A nanobody against a stress-response A/B barrel protein

A loop phenylalanine, set between helices and strands, marks the binding site on this target, a stress-response A/B barrel domain-containing protein from Nyssaceae. The binder is a nanobody. Nothing here is measured: the structures are predicted, and the effect of each substitution is inferred from those predictions.

Target: MGKFRSITLIKLKEGDREEECVRMLEEQAKAKGLVIKSIEIEIGEDKITPEPLRHGFTHILMITFHTKEDFVAYRCDPKNAKFPSALSKSIEDLLIFNYEAVEL

Starting nanobody: EVQLVESGGGLVQPGGSLRLSCAASGYSVSDLVMGWYRQAPGKGREFVAAISLSGSTNYADSVKGRFTISRDNSKNTVYLQMNSLRAEDTAVYYCAAFLFTLIYKTYWGQGTQVTVSS

Computed backbone of the complex, before any changes:
Amino acid sequence: MGKFRSITLIKLKEGDREEECVRMLEEQAKAKGLVIKSIEIEIGEDKITPEPLRHGFTHILMITFHTKEDFVAYRCDPKNAKFPSALSKSIEDLLIFNYEAVEL
Amino acid sequence: EVQLVESGGGLVQPGGSLRLSCAASGYSVSDLVMGWYRQAPGKGREFVAAISLSGSTNYADSVKGRFTISRDNSKNTVYLQMNSLRAEDTAVYYCAAFLFTLIYKTYWGQGTQVTVSS
Repeated sequence: MGKFRSITLIKLKEGDREEECVRMLEEQAKAKGLVIKSIEIEIGEDKITPEPLRHGFTHILMITFHTKEDFVAYRCDPKNAKFPSALSKSIEDLLIFNYEAVEL
Repeated sequence: EVQLVESGGGLVQPGGSLRLSCAASGYSVSDLVMGWYRQAPGKGREFVAAISLSGSTNYADSVKGRFTISRDNSKNTVYLQMNSLRAEDTAVYYCAAFLFTLIYKTYWGQGTQVTVSS
């Protein structure tokens, strides 16, 4: 049974708060990773791909769940329903893609 | 926490127009990805239109050129302007809000009926 992955591409609003927004994202990810044992979280910045090819997206959040059931449990947990509005206001756009991985 | 109330549904003749409204509370619509879905009897819920955080819009092929989604941040409301209505547009229309929570949470309204018939 393959792992279940959630990918979020993030377009951050330009301005002085970009580093603060990344730090807030890291804090949220770390807090969730410490509580949920079967979850791995990675955050990255794309400093390489020309802007038109990445459609202005700047960062990726990748979450790997051991199973699809773990993803559903995370999504349904009321403790995960809260999110700082200051962080939401720093995000210009999102693209989210969830899938069960097929190993080749 | 996010609550959505749709209004503006009703009976309309083919070729007519209707504007749906979705009043949101508990969160600013400028911080949500907002959308409209519809469900005809005996069918699954179908995507209609969405407006992103940046204001970019996306439409199902079946409604392109006829429907327009828009957002009024001062009223915390999202609209669906429906023109050139057809019998196949008959459905319950649902407002949806998508909140980023490292993945996402979805909130739905109760729906408003749109009926297109002679």

Numbering is sequential along each chain and follows no antibody scheme. In the starting model, the binder's CDR3 lays F100 and L102 against that phenylalanine, target F83, while CDR1 and CDR2 meet the target's stretch from S88 to E92. Substitutions are always in the binder, and each variant is compared with the working design, the best so far.

L53H/T101V alters CDR2 L53, which rests on target I91, and CDR3 T101, which touches target A81 and hydrogen-bonds through its backbone to Y74. The predicted effect on binding is strongly detrimental. The variant cannot be placed reliably. Histidine adds polarity beside a hydrophobic residue and valine removes a hydroxyl, and either could be responsible.

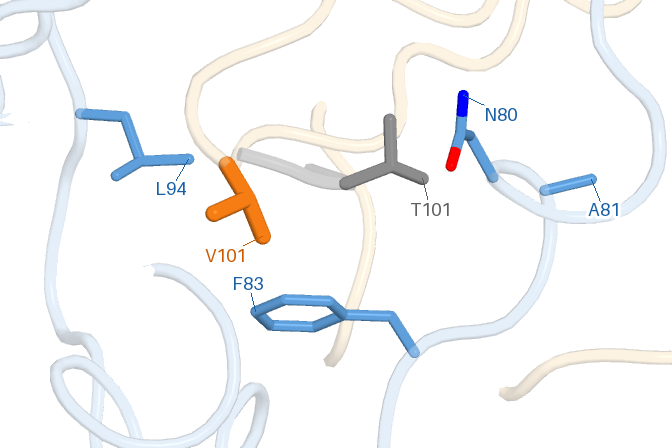
T101V laid onto the earlier pose near target N80, A81, F83 and L94, with the old side chain gray, the new one orange and the target blue. Each close-up shows one of several predicted models, with close polar atoms joined by dashes; a bond that most other predictions lack is treated as absent in the text.

Y104N replaces a CDR3 tyrosine that hydrogen-bonds to target R75 and lies against both R75 and I96. With it in place, predicted binding falls sharply. No dependable pose emerges. Asparagine can still hydrogen-bond, but probably lacks the reach and flat surface to cover those two side chains.

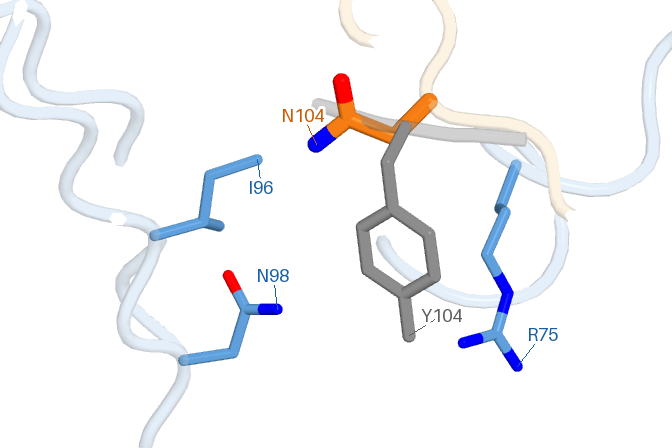
Y104N laid onto the earlier pose, with target R75, I96 and N98.

S54T changes a CDR2 serine that touches target E92 and shares a backbone hydrogen bond with it. This variant shows a large loss in computed affinity. Its position on the target is uncertain. Branching so close to the backbone may disturb the loop's pairing with E92.

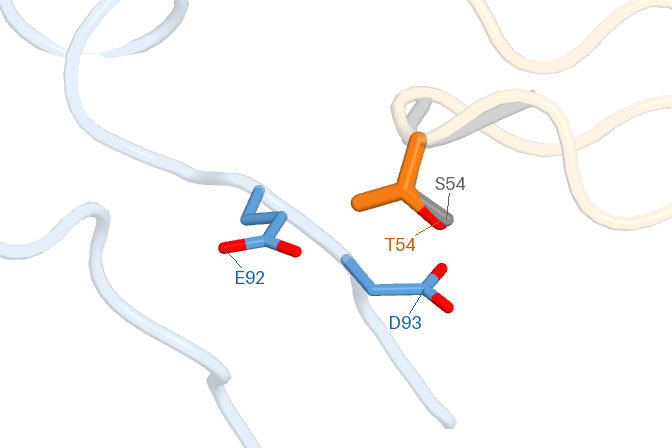
S54T laid onto the earlier pose, beside target E92 and D93.

L99M/I103E changes two CDR3 residues: L99, which only grazes target A81, and I103, which sits against target F71, Y74 and R75. Following this pair, the modelled complex shows severely impaired binding. There is no trustworthy pose. A carboxylate among aromatic rings is the likelier problem, even with R75 nearby, though it is not tested alone.

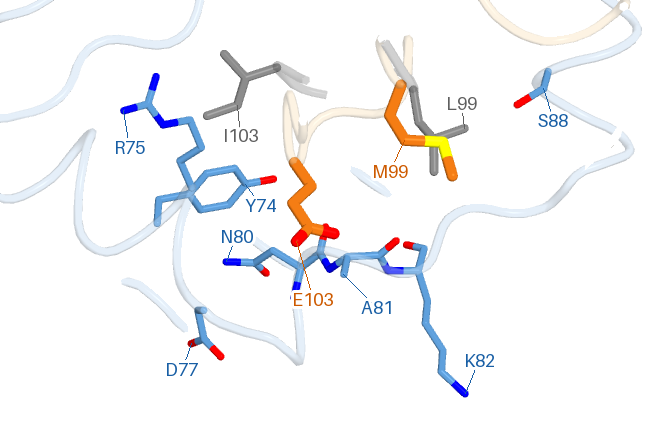
I103E and L99M laid onto the earlier pose, near target Y74, R75, A81 and K82.

L53S/L99F shrinks the leucine on target I91 and enlarges the one at the edge of target A81. The predicted association seems to deteriorate greatly. The binder finds no settled placement. Serine gives up hydrophobic surface and phenylalanine may crowd the target's loop, but the two effects cannot be separated.

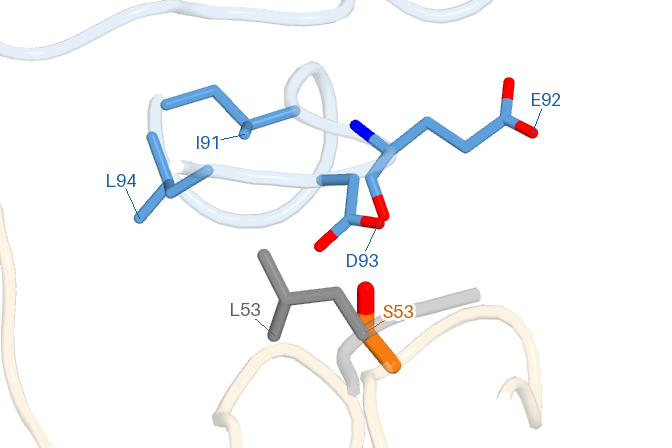
L53S laid onto the earlier pose, alongside target I91 to L94.

L102M replaces the CDR3 leucine that contacts target Q28, K32, L61 and F83. Its computed effect on binding is detrimental. The pose becomes doubtful. Methionine is just as nonpolar in character, so this pocket may prefer leucine's particular shape. The starting sequence remains the working design.

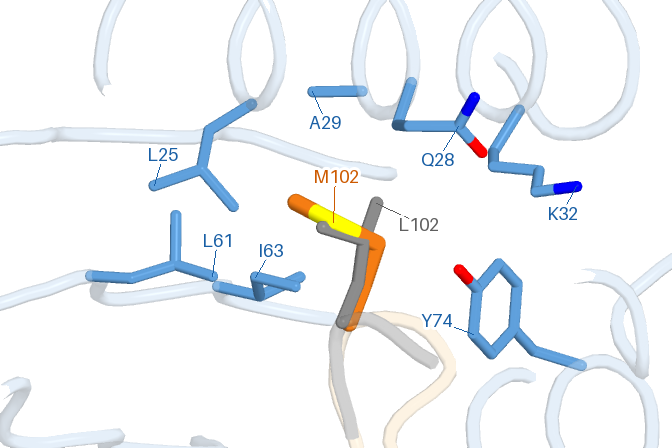
L102M among target L25, Q28, A29, K32 and L61.

D31Y/K105F replaces two charged residues. CDR1 D31 touches target S88 and forms a salt bridge with K89, while CDR3 K105 touches target A81 and hydrogen-bonds to the backbone of R75. With the pair in place, predicted binding rises, and this becomes the working design. Y31 lies along target S88 and K89, and F105 against target R75 and A81. Binder Y27 gains a hydrogen bond to target S88 and binder T101 one to the N80 backbone, while binder Y104 loses its bond to R75. Rings covering these surfaces may be worth more than polar links that compete with water, though neither substitution can take the credit alone.

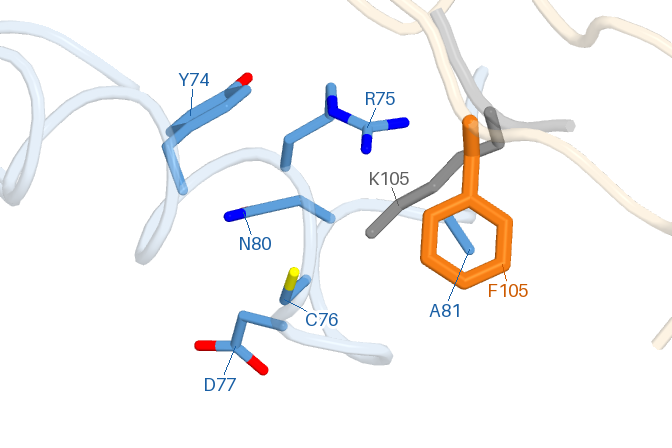
K105F beside target R75, C76, D77 and A81.

S54K returns to the serine whose backbone pairs with target E92. The variant shows a gain in predicted affinity and is carried forward. K54 contacts target D93 and forms a salt bridge with it, despite the like charge of target K11 nearby. Binder Y27 and Y107 gain hydrogen bonds to the backbone of target F83 and A81 respectively, and T101 loses its bond to N80. Unlike threonine, lysine is unbranched and can reach the acidic side chain, which plausibly explains the difference.

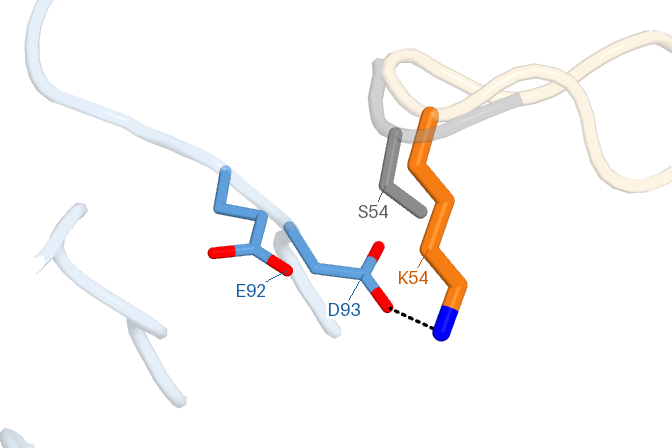
S54K with target E92 and D93.

Y27G/L102E removes CDR1 Y27, which hydrogen-bonds to target S88 and the F83 backbone, and puts an acid in place of L102, now against target Q28, A29, K32 and L61. Following these substitutions, the complex shows greatly impaired binding in the prediction. No reliable pose remains. Losing two hydrogen bonds and pushing charge into a largely nonpolar pocket could each be costly.

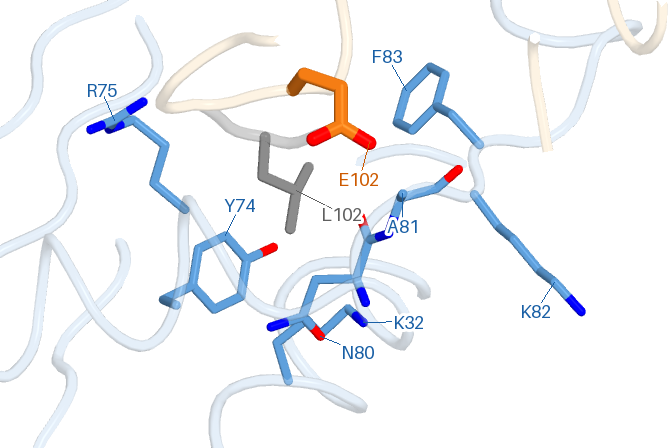
L102E laid onto the earlier pose, with target K32, Y74, A81 and F83.

S28T/I103V changes CDR1 S28, which has no consistent contact, and trims the isoleucine against target F71, Y74 and R75. The modelled association seems to improve, and the working design takes both substitutions. T28 still makes no lasting contact, while V103 keeps all three partners and adds target F65. Binder Y31 gains target S85 and binder F105 gains D77, although T101 leaves A81. The smaller valine may seat better among the aromatic rings, but an indirect contribution from T28 is possible.

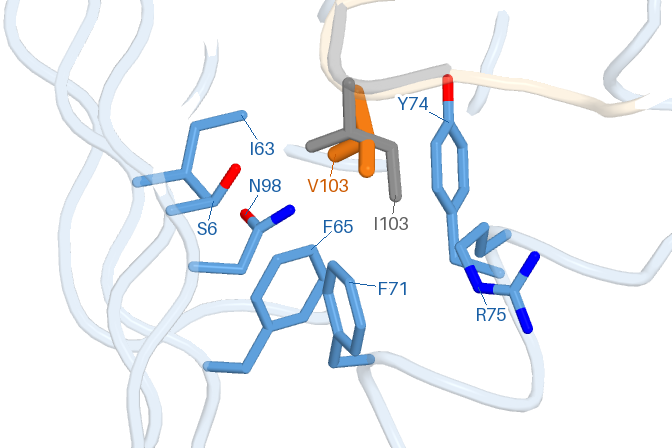
I103V near target F65, F71, Y74 and R75.

L99K/F105L alters L99, which now spans target A81, K82 and F83, and F105, which covers target C76, D77, P78 and A81. The predicted effect on binding is unfavorable. K99 hydrogen-bonds to the A81 backbone, L105 touches only target R75 and A81, and binder Y107 loses its hydrogen bond. Reduced coverage of this stretch probably outweighs new contacts from binder F100 to target L25 and L61.

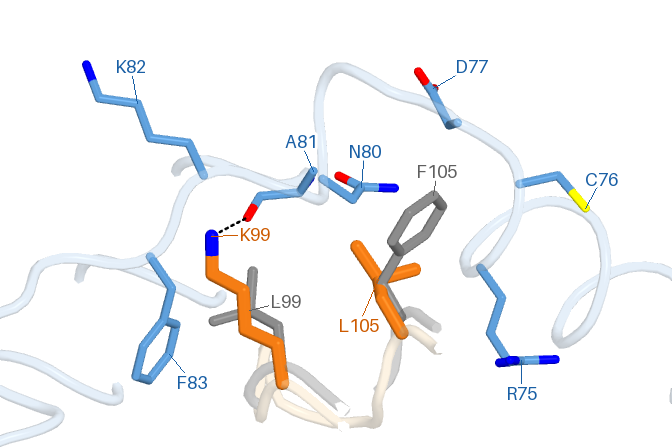
F105L and L99K along target R75 to D77 and N80 to F83.

Y27D/V103I replaces the tyrosine bonded to target F83 and S88 and restores isoleucine in place of the valine touching target F65, F71, Y74 and R75. With both in place, computed binding falls steeply. D27 holds no contact, I103 misses F65, and binder L53 slips from target E92 and L94. Isoleucine was tolerated in earlier working designs, so suspicion falls mainly on the aspartate, which is probably too short to stand in for tyrosine.

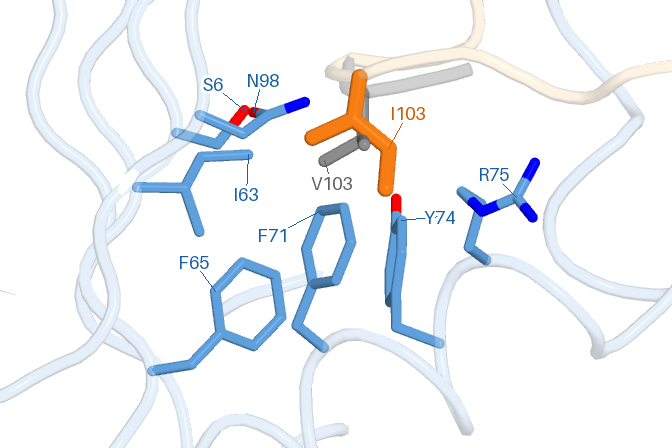
V103I with target F65, F71, Y74 and R75.

L53K/F105L changes L53, now lying along target E92, D93 and L94, and the phenylalanine covering target C76 to P78 and A81. The variant shows a large loss in predicted affinity. K53 instead hydrogen-bonds to the backbone of target S88 and I91, and L105 again reaches only R75 and A81. Binder L99 and Y107 also lose their hold on A81. The new hydrogen bonds apparently do not repay the lost packing.

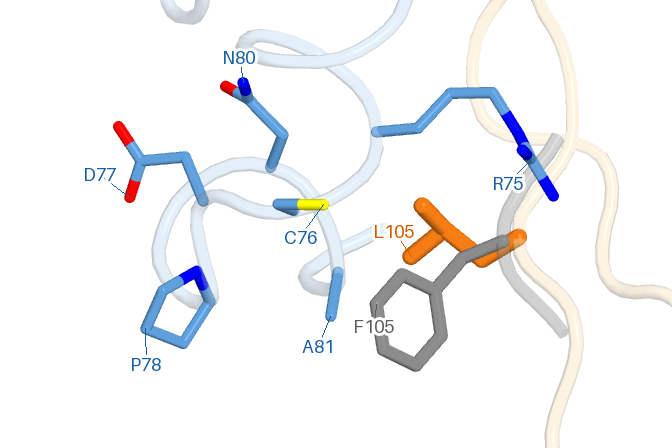
F105L beside target R75 to P78 and A81.

Y27V/L99V shortens the tyrosine bonded to target F83 and S88 and the leucine across target A81 to F83. Following the pair, the modelled complex shows much weaker binding. V27 keeps no regular contact, V99 just brushes A81, and binder K54 loses its salt bridge with target D93. Valine seems too short at both positions, which flank the same target loop.

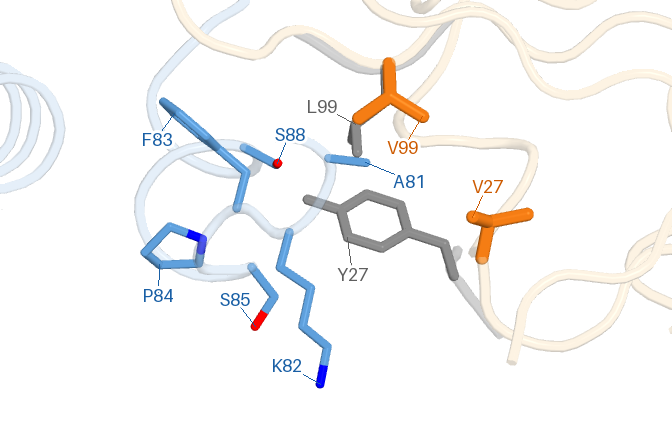
Y27V and L99V along target A81 to S85 and S88.

Y27F/V103I removes the hydroxyl from the tyrosine bonded to target F83 and S88, and enlarges the valine beside target F65, F71, Y74 and R75. The predicted association seems to deteriorate sharply. F27 touches F83 but makes neither hydrogen bond, while I103 keeps all of valine's partners. Binder K54 trades its salt bridge with target D93 for one with E92. The ring alone appears insufficient at 27, although the hydroxyl is not tested in isolation.

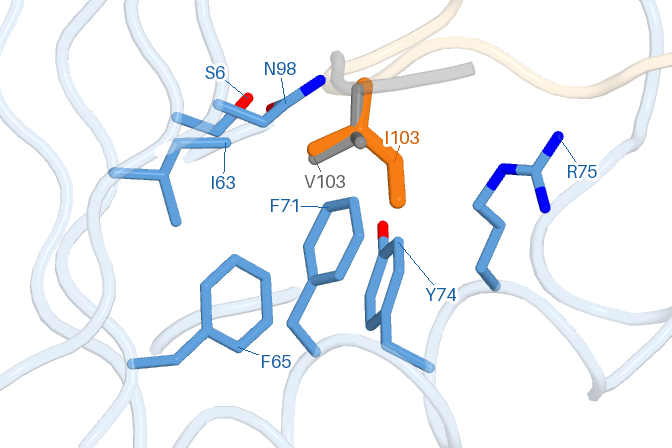
V103I among target I63, F65, F71 and Y74.

T101S/V103L changes the threonine whose backbone bonds to target Y74 and the valine against target F65, F71, Y74 and R75. The computed effect on binding is detrimental. S101 hydrogen-bonds to the backbone of target N80 and K82 instead, and L103 adds target I63. Binder Y27 loses its bond to F83, and binder L99 loses K82. The local gains may come with a shift of CDR3 that loosens other contacts.

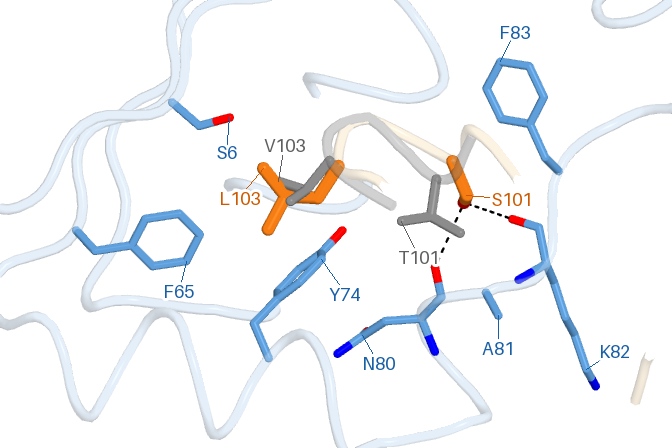
V103L and T101S near target F65, Y74 and N80 to F83.

Y31F/Y107D changes Y31, which lies on target S85, S88 and K89, and CDR3 Y107, which hydrogen-bonds to the backbone of target A81. With these in place, predicted binding drops heavily. The complex cannot be modelled with confidence. Aspartate probably cannot replace the tyrosine's bond to a backbone carbonyl, and the cost of Y31F itself stays unknown.

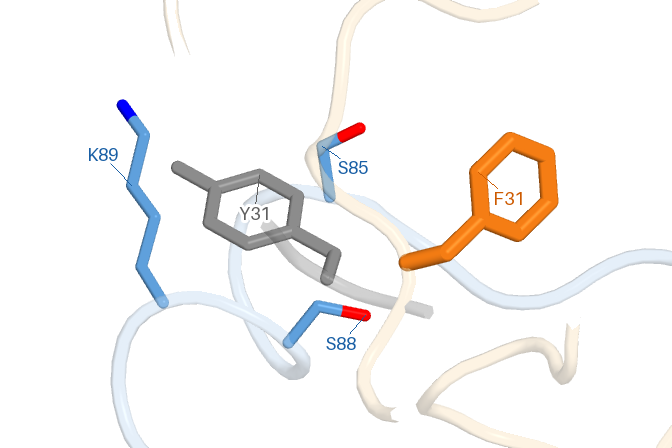
Y31F laid onto the earlier pose, with target S85, S88 and K89.

Y27N/L102I replaces the tyrosine bonded to target F83 and S88 and the leucine now against target Q28, A29, L34 and L61. The variant shows a large loss in computed affinity. N27 makes no stable contact. I102 stays in the pocket, exchanging L34 for K32 and F83, while binder Y31 loses target S85 and binder L53 loses E92 and L94. The missing tyrosine is the likelier cause, though leucine's shape may matter too.

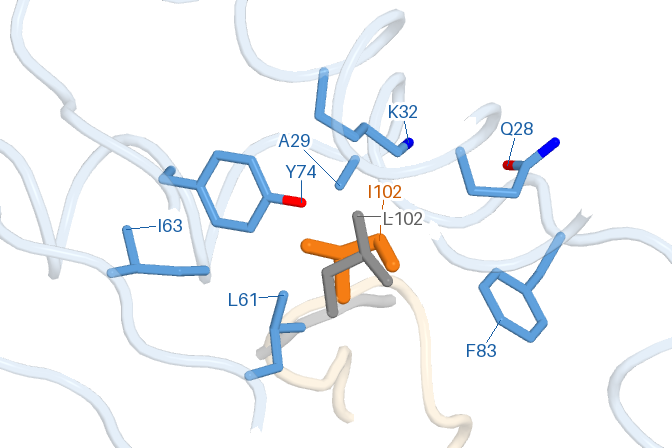
L102I among target Q28, A29, K32, L61 and F83.

The best design overall carries S28T/D31Y/S54K/I103V/K105F. It is predicted to bind far better than the start, with a confidently modelled interface.

Final nanobody: EVQLVESGGGLVQPGGSLRLSCAASGYTVSYLVMGWYRQAPGKGREFVAAISLKGSTNYADSVKGRFTISRDNSKNTVYLQMNSLRAEDTAVYYCAAFLFTLVYFTYWGQGTQVTVSS

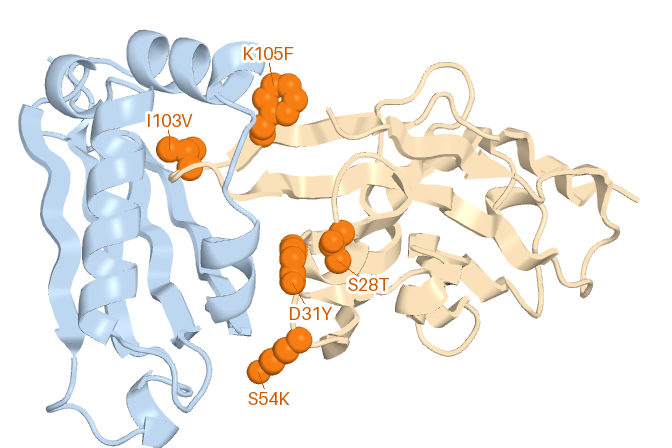
The whole final complex, with the target pale blue, the binder pale orange and side chains that differ from the start as orange spheres.

For this target, the predictions favor a hydrophobic CDR3 at the center. Binder F100, never varied, lies against target T8, F83, I91 and L94. Leucine suits 102, beside target Q28, A29, L34 and L61, and a small nonpolar side chain such as valine suits 103, among target F65, F71 and Y74. Leucine at 99 covers target A81 to F83, while T101 bonds through its backbone to Y74.

Around that center, the models favor aromatic side chains: Y104 over target R75 and I96, F105 over C76 to P78, and Y31 along S85, S88 and K89. Tyrosines at 27 and 107 supply hydrogen bonds to the target's loop, and Y27 also reaches S88. In CDR2, the preference is for leucine at 53 along the target's strand and lysine at 54 toward D93.

The predictions argue against acids at 102 or 103, threonine at 54, shorter side chains at 104 or 105, and giving up packing for extra hydrogen bonds. Every variant replacing Y27 or L53 is predicted to bind far worse, though each also carries a second substitution.